# Reading a nanobody interface with FilI

The target is the methanogenesis regulatory histidine kinase FilI of Methanothrix harundinacea.

Target sequence: RDRLLSASAAASYSLLVNYDIDQIIIDVLQLLGEAVEADRAYIFENQTVDGEVLMSQRYEWTKGEVEPQINNPVLQSLPYHPDSSTFYEIISRGRPYVGLVKDLPESERAYLAPQGIVSILIVPIFVEDRLWGFIGFDDCHRERFWSNGEISVLQVAAGSIGGAFIR

Starting nanobody, numbered sequentially like the target: DVQLVESGGGLVQPGGSLRLSCAASGFTFSRYHMGWFRQAPGKEREFIGAISESGGGTEYEVSEKGRFTISRDNSKNTLYLQMNSLRPEDTAVYYCAASKFWTDYWEYDYWGQGTLVTVSS

This is the structural model for those sequences.
Amino acid sequence: RDRLLSASAAASYSLLVNYDIDQIIIDVLQLLGEAVEADRAYIFENQTVDGEVLMSQRYEWTKGEVEPQINNPVLQSLPYHPDSSTFYEIISRGRPYVGLVKDLPESERAYLAPQGIVSILIVPIFVEDRLWGFIGFDDCHRERFWSNGEISVLQVAAGSIGGAFIR
Amino acid sequence: DVQLVESGGGLVQPGGSLRLSCAASGFTFSRYHMGWFRQAPGKEREFIGAISESGGGTEYEVSEKGRFTISRDNSKNTLYLQMNSLRPEDTAVYYCAASKFWTDYWEYDYWGQGTLVTVSS
């Protein structure tokens, strides 16, 4: 936990320095991903097309030999499927989405399991009280438990990321 | 009609041990992750630890590791908490809870009514 608090503080400081936002976000994903010992860390951005909210992966950090998903076309303009999934309802209310892929509804398992994800944490990112997107963390090797303490720190970090996008 | 019923609480001297049980009914016990929580007088409810649906994974709050052991018997629909080296600050109402999700972030789906543990000389 102390390592995660230190990484979150460093990430927040980096976001305050006005350099290339794309490179800063990638550095933040690495800091946070390493601190929580994740296999991937990533950011999705929402877009609204004809009244439907779609999500697209914009940034990714991967640990070592883990297969990147940044060029996976399935993860671009992907609908949330609100009729068959509660994912959008949960994160749009500011709540993290968390657990083992095997415990999730089939609609989410269909997208997550082929990526090799065993355990997932999603933290929403708000910009001006609007759900802009989310930051996510994958464990591809073990049934990783996500504690309230870790999630709470990562919620603060997501707020800092949202603040950087306002600027 | 889901029920989680804790038992095994009581008065114990410092340094002593207790084993709590949680009997589950009204749901498929083996499909749920289980957790133990406690609430001391005047404090918020705190997480002690959790055990995965199969019993293969356990997580403990760091400060409780080594003194407390969580186990489950899916054939008896029962969750256990073994508490050793008890201290007065362990005095609390102890709750079992069941969740579909492997985390202590979300409020658990089902909760017991609790059993009181008092550690006092």

Every structure and outcome here comes from computational prediction rather than measurement.

## CDR3 beside target Val98

The first candidate carries Phe101→Tyr in the binder's CDR3, where the phenylalanine only grazes target Val98. In the predictions, this swap appears to boost binding. Tyr101 makes the same faint contact, so the contacts do not explain the gain. This candidate becomes the parent sequence, the best design so far, on which new swaps are made.

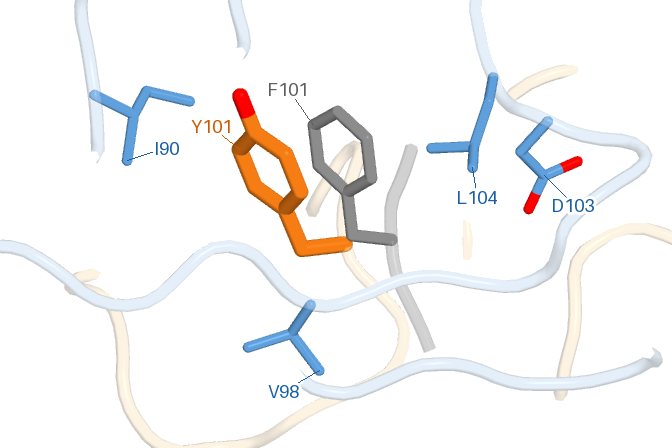
Phe101→Tyr near target Ile90, Val98, Asp103 and Leu104, with the old side chain gray, the new one orange and target residues blue. Each close-up shows one of several predicted models, with close polar atoms joined by dashes; the discussion ignores those that don't recur across predictions.

## CDR2 facing target Lys102 and Glu143

Ser54→Gln lengthens a CDR2 residue that just brushes target Lys102. Predicted binding shows essentially no change. Gln54 finds no lasting partner on the target, suggesting that neither side chain contributes much. The parent sequence keeps Ser54.

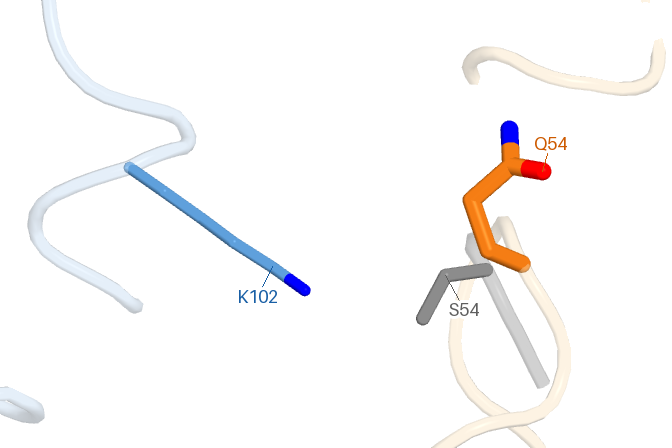
Ser54→Gln beside target Lys102.

Gly57→Ala adds a methyl group where CDR2 lightly meets target Glu143. Introduced into the parent sequence, it leaves modelled binding about the same. The contact remains marginal, probably because a methyl offers little to a carboxylate, and the swap is not kept.

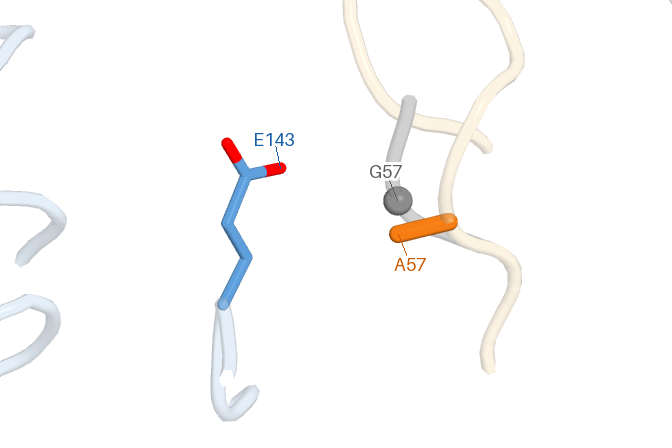
Gly57→Ala beside target Glu143.

Gly57→Asn replaces the same glycine, at the fringe of target Glu143, with an amide-bearing residue. This is expected to make the binder superior to the parent sequence. Asn57 hydrogen-bonds to Glu143, and the gain likely comes from supplying a side-chain donor that glycine and alanine lack. Asn57 is carried forward.

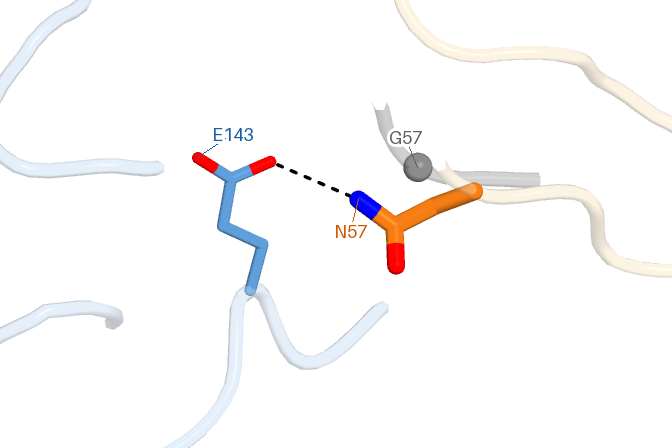
Gly57→Asn beside target Glu143.

## CDR3 around target Asn148 and Pro96

Tyr105→Met changes a CDR3 residue that rests against target Pro96, Asn148 and Ile151 and hydrogen-bonds to Gln155. In the predictions, the swap appears to compromise binding severely. The binder cannot be placed reliably, so there are no new contacts to read. A flexible methionine may be a poor substitute for the broad tyrosine ring, and Tyr105 stays.

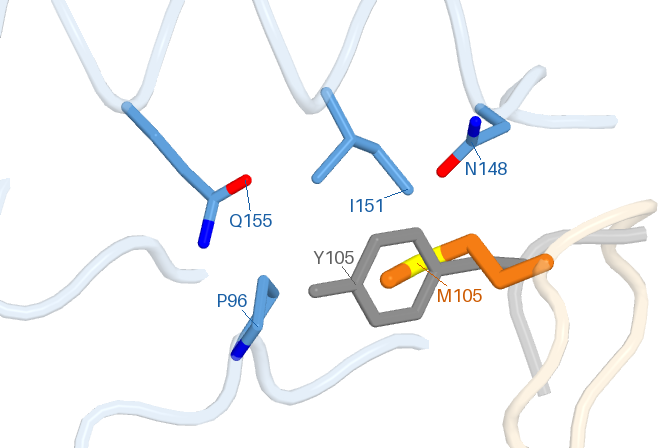
Tyr105→Met among target Pro96, Asn148, Ile151 and Gln155.

Next door, Asp104→Tyr replaces an aspartate that lies against target Phe145, Ser147 and Asn148 and hydrogen-bonds to the Asn148 backbone. The computed change in binding is a large decrease. No trustworthy bound arrangement emerges, which leaves the cause unclear, though this parent sequence may struggle to accommodate the bulkier residue. Asp104 is retained.

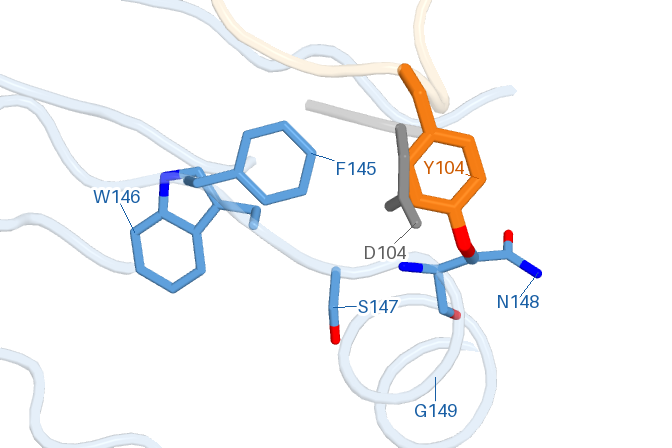
Asp104→Tyr alongside target residues Phe145 through Gly149.

Trp106→Tyr alters the CDR3 ring that covers target Arg95, Pro96 and Val98. Placed in the parent sequence, it greatly boosts predicted binding. Tyr106 still leans on Arg95 and Val98 and hydrogen-bonds to the backbone of Pro96 and Val98, while binder Ala50 gains contact with target Phe145. The smaller ring plausibly lets the loop settle where it can pair with exposed target backbone. Tyr106 joins the parent sequence.

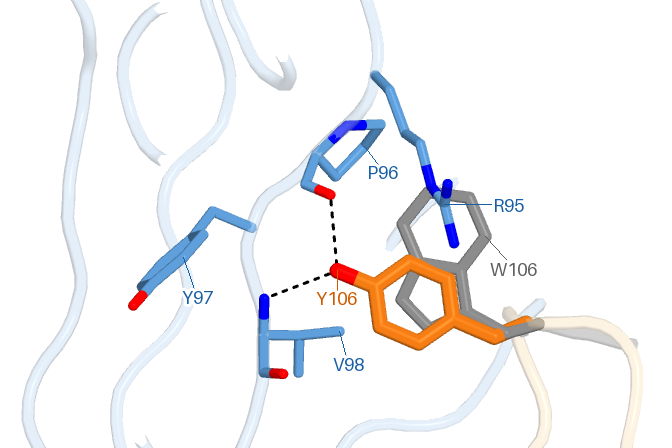
Trp106→Tyr against target Arg95, Pro96, Tyr97 and Val98.

## The loops around target Phe145 and Asp103

The next candidate combines Glu59→Tyr in CDR2 with Trp102→Asn in CDR3. Both old residues contact target Phe145, and the tryptophan also meets Leu100 and hydrogen-bonds to the Glu143 backbone. For binding, the pair is predicted to be inferior to the parent sequence.

Tyr59 lies against target Phe145 and Ser147. Asn102 touches Leu100 and Arg144, hydrogen-bonds to Ser119 and the Arg144 backbone, and pairs backbone to backbone with Trp146, all on the target. Target Asp103 gains a salt bridge with binder Arg31, but loses its hydrogen bond to binder His33 and sits near the like charge of binder Glu53. The bond from binder Asn57 to target Glu143 also disappears. New polar contacts may not repay the loss of a large ring on Phe145, although neither swap is tested alone. Both are dropped.

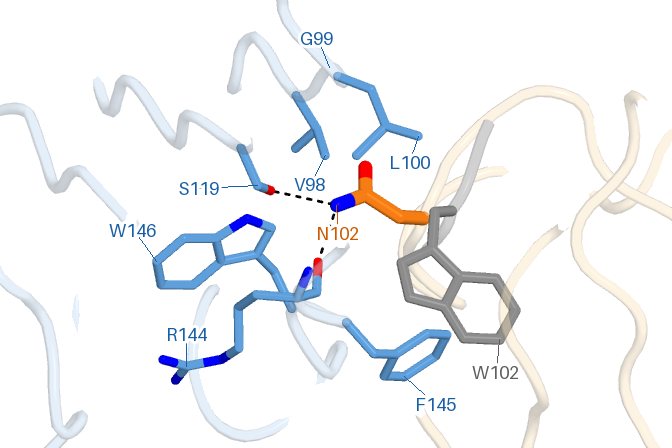
Trp102→Asn with nearby target residues including Leu100, Ser119, Arg144, Phe145 and Trp146.

Glu59→Ala and Tyr105→Ile come together. The glutamate touches target Phe145, while the tyrosine contacts Pro96, Asn148, Ile151 and Gln155. In the modelling, the pair appears to weaken binding sharply, and no dependable complex results. Losing the tyrosine ring is a plausible cause, given the methionine result, but trimming position 59 could contribute. The parent sequence stands.

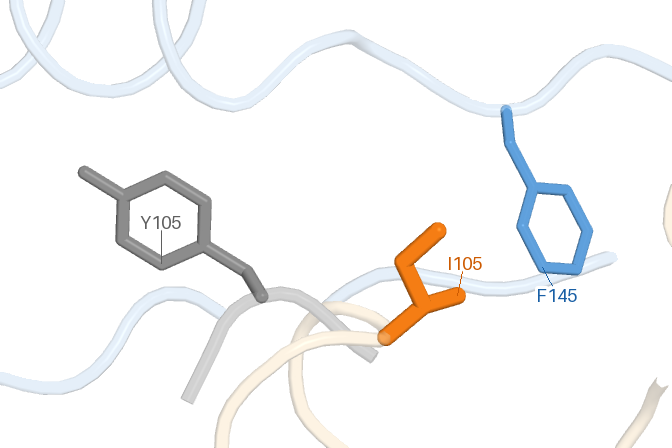
Tyr105→Ile, with the old binder laid onto the new pose and target Phe145 drawn.

His33→Lys in CDR1 is paired with Tyr105→His. His33 hydrogen-bonds to target Asp103, and Tyr105 occupies its patch between target Pro96 and Gln155. The predicted change in binding is a steep decrease, with the binder's placement left uncertain. Histidine's smaller, more polar ring may cover that patch poorly, but its effect cannot be separated from the lysine's. Neither is kept.

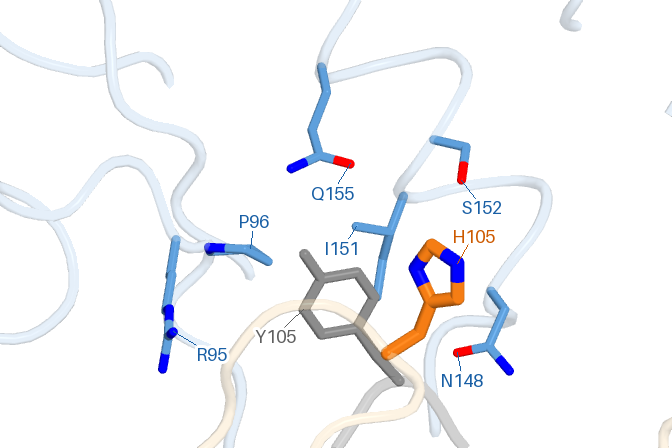
Tyr105→His with nearby target residues including Pro96, Asn148, Ile151 and Gln155.

Within CDR2, Glu53→Asp accompanies Glu59→Tyr. Glu53 forms a salt bridge with target Lys102 while sitting near the like-charged Glu143, and Glu59 touches target Phe145. Swapped into the parent sequence, the pair strengthens computed binding.

Asp53 preserves the salt bridge, though it now lies near target Asp103 as well as Glu143. Tyr59 spreads across target Phe145 and Ser147. Binder Ala50 loses its contact with Phe145, and binder Tyr105 its hydrogen bond to Gln155. Broader aromatic packing may outweigh these costs, but Tyr59 also appeared in a losing pair and cannot take sole credit. Both swaps are carried forward.

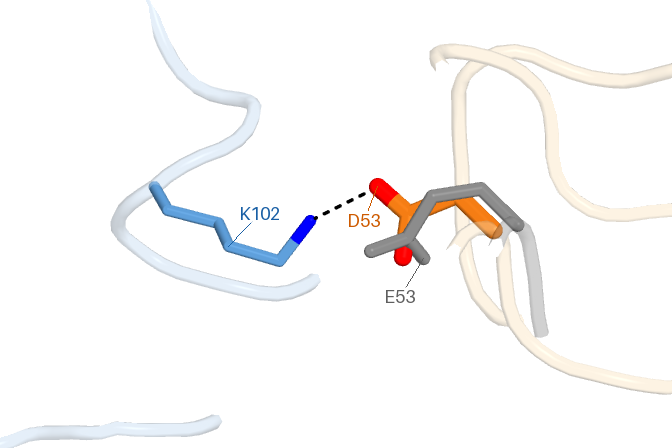
Glu53→Asp beside target Lys102.

## CDR3 along target Phe145 and Val98

Asp104→Tyr is now made in the updated parent sequence, where the aspartate still touches target Phe145, Ser147 and Asn148 and bonds to the Asn148 backbone. The binder is expected to be on par with the parent sequence. Tyr104 rests on Phe145 and Asn148. Binder Tyr105 gains hydrogen bonds to target Asn148 and Gln155, while binder Thr103 loses its bond to the target Trp146 backbone. These shifts may cancel, and the contrast with the earlier attempt suggests that tolerance here depends on the surrounding sequence. Asp104 stays.

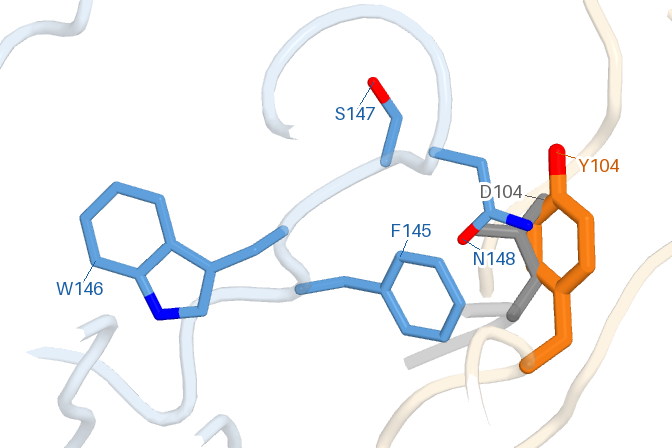
Asp104→Tyr alongside target Phe145, Trp146, Ser147 and Asn148.

Trp102→Ile and Asp104→Phe both change residues that contact target Phe145. The tryptophan also engages Leu100 and the Glu143 backbone, and the aspartate Ser147 and Asn148. In the predictions, the pair appears to damage binding heavily, leaving no reliable complex to inspect. Both candidates lacking Trp102 fare poorly, which hints that its large ring matters, though each carries another swap. The parent sequence is unchanged.

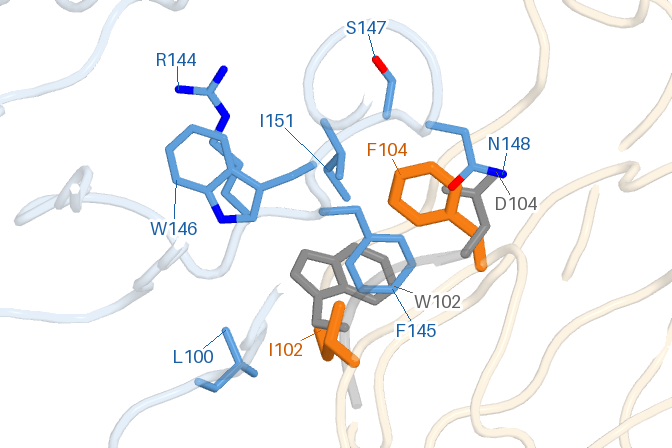
Trp102→Ile and Asp104→Phe near target Leu100, Arg144 through Asn148, and Ile151.

Tyr106→Trp restores the starting residue where tyrosine contacts target Arg95 and Val98 and bonds to the backbone of Pro96 and Val98. The computed change in binding is a decrease. Trp106 touches target Ile90, Arg95, Pro96 and Val98 but makes none of those backbone bonds here. Binder Ala50 regains Phe145 and Tyr105 its bond to Gln155, while Asp104 loses Ser147. Both directions of this swap suggest that backbone hydrogen bonding is worth more here than extra ring surface, and Tyr106 stays.

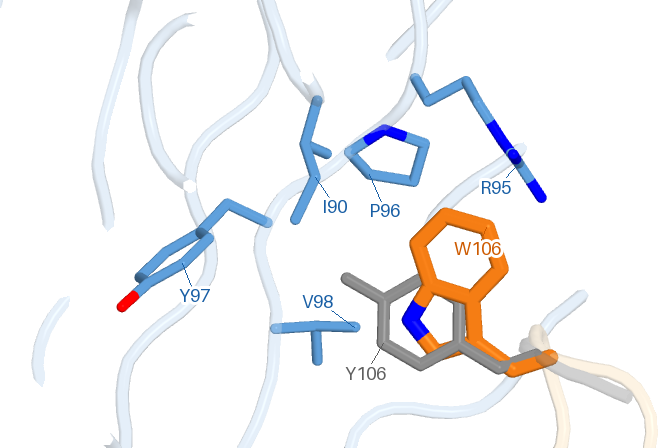
Tyr106→Trp among target Ile90 and Arg95 through Val98.

## The whole interface

The best design carries Glu53→Asp, Gly57→Asn, Glu59→Tyr, Phe101→Tyr and Trp106→Tyr. It is predicted to bind far better than the start, with a confidently modelled interface.

Final sequence: DVQLVESGGGLVQPGGSLRLSCAASGFTFSRYHMGWFRQAPGKEREFIGAISDSGGNTYYEVSEKGRFTISRDNSKNTLYLQMNSLRPEDTAVYYCAASKYWTDYYEYDYWGQGTLVTVSS

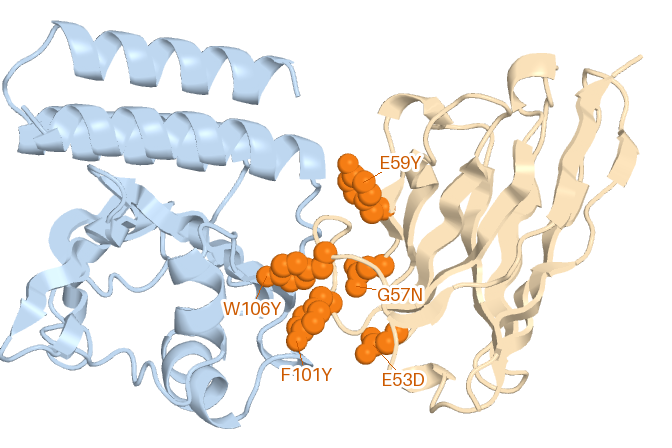
The final complex, with the target pale blue, the binder pale orange and side chains that differ from the start as orange spheres.

The predictions favor an interface carried by an aromatic CDR3: Trp102 on target Leu100 and Phe145, Tyr105 on Pro96, Asn148 and Ile151, and Tyr106 bonding to the backbone of Pro96 and Val98. Between them, the small polar Thr103 and Asp104 bond to target backbone. Tyrosine is also preferred at binder position 101, for no evident structural reason.

Around this core, the predictions favor a hydrogen-bond donor at binder position 57 for target Glu143, and Asp53 together with Tyr59, facing target Lys102 and Phe145 respectively. The best design also keeps His33 bonded to target Asp103 and framework Phe47 against target Phe145. The modelled outcomes argue against replacing Tyr105, returning to tryptophan at 106 and, less directly, removing Trp102. A bulky ring at 104 is at best neutral and can be very costly.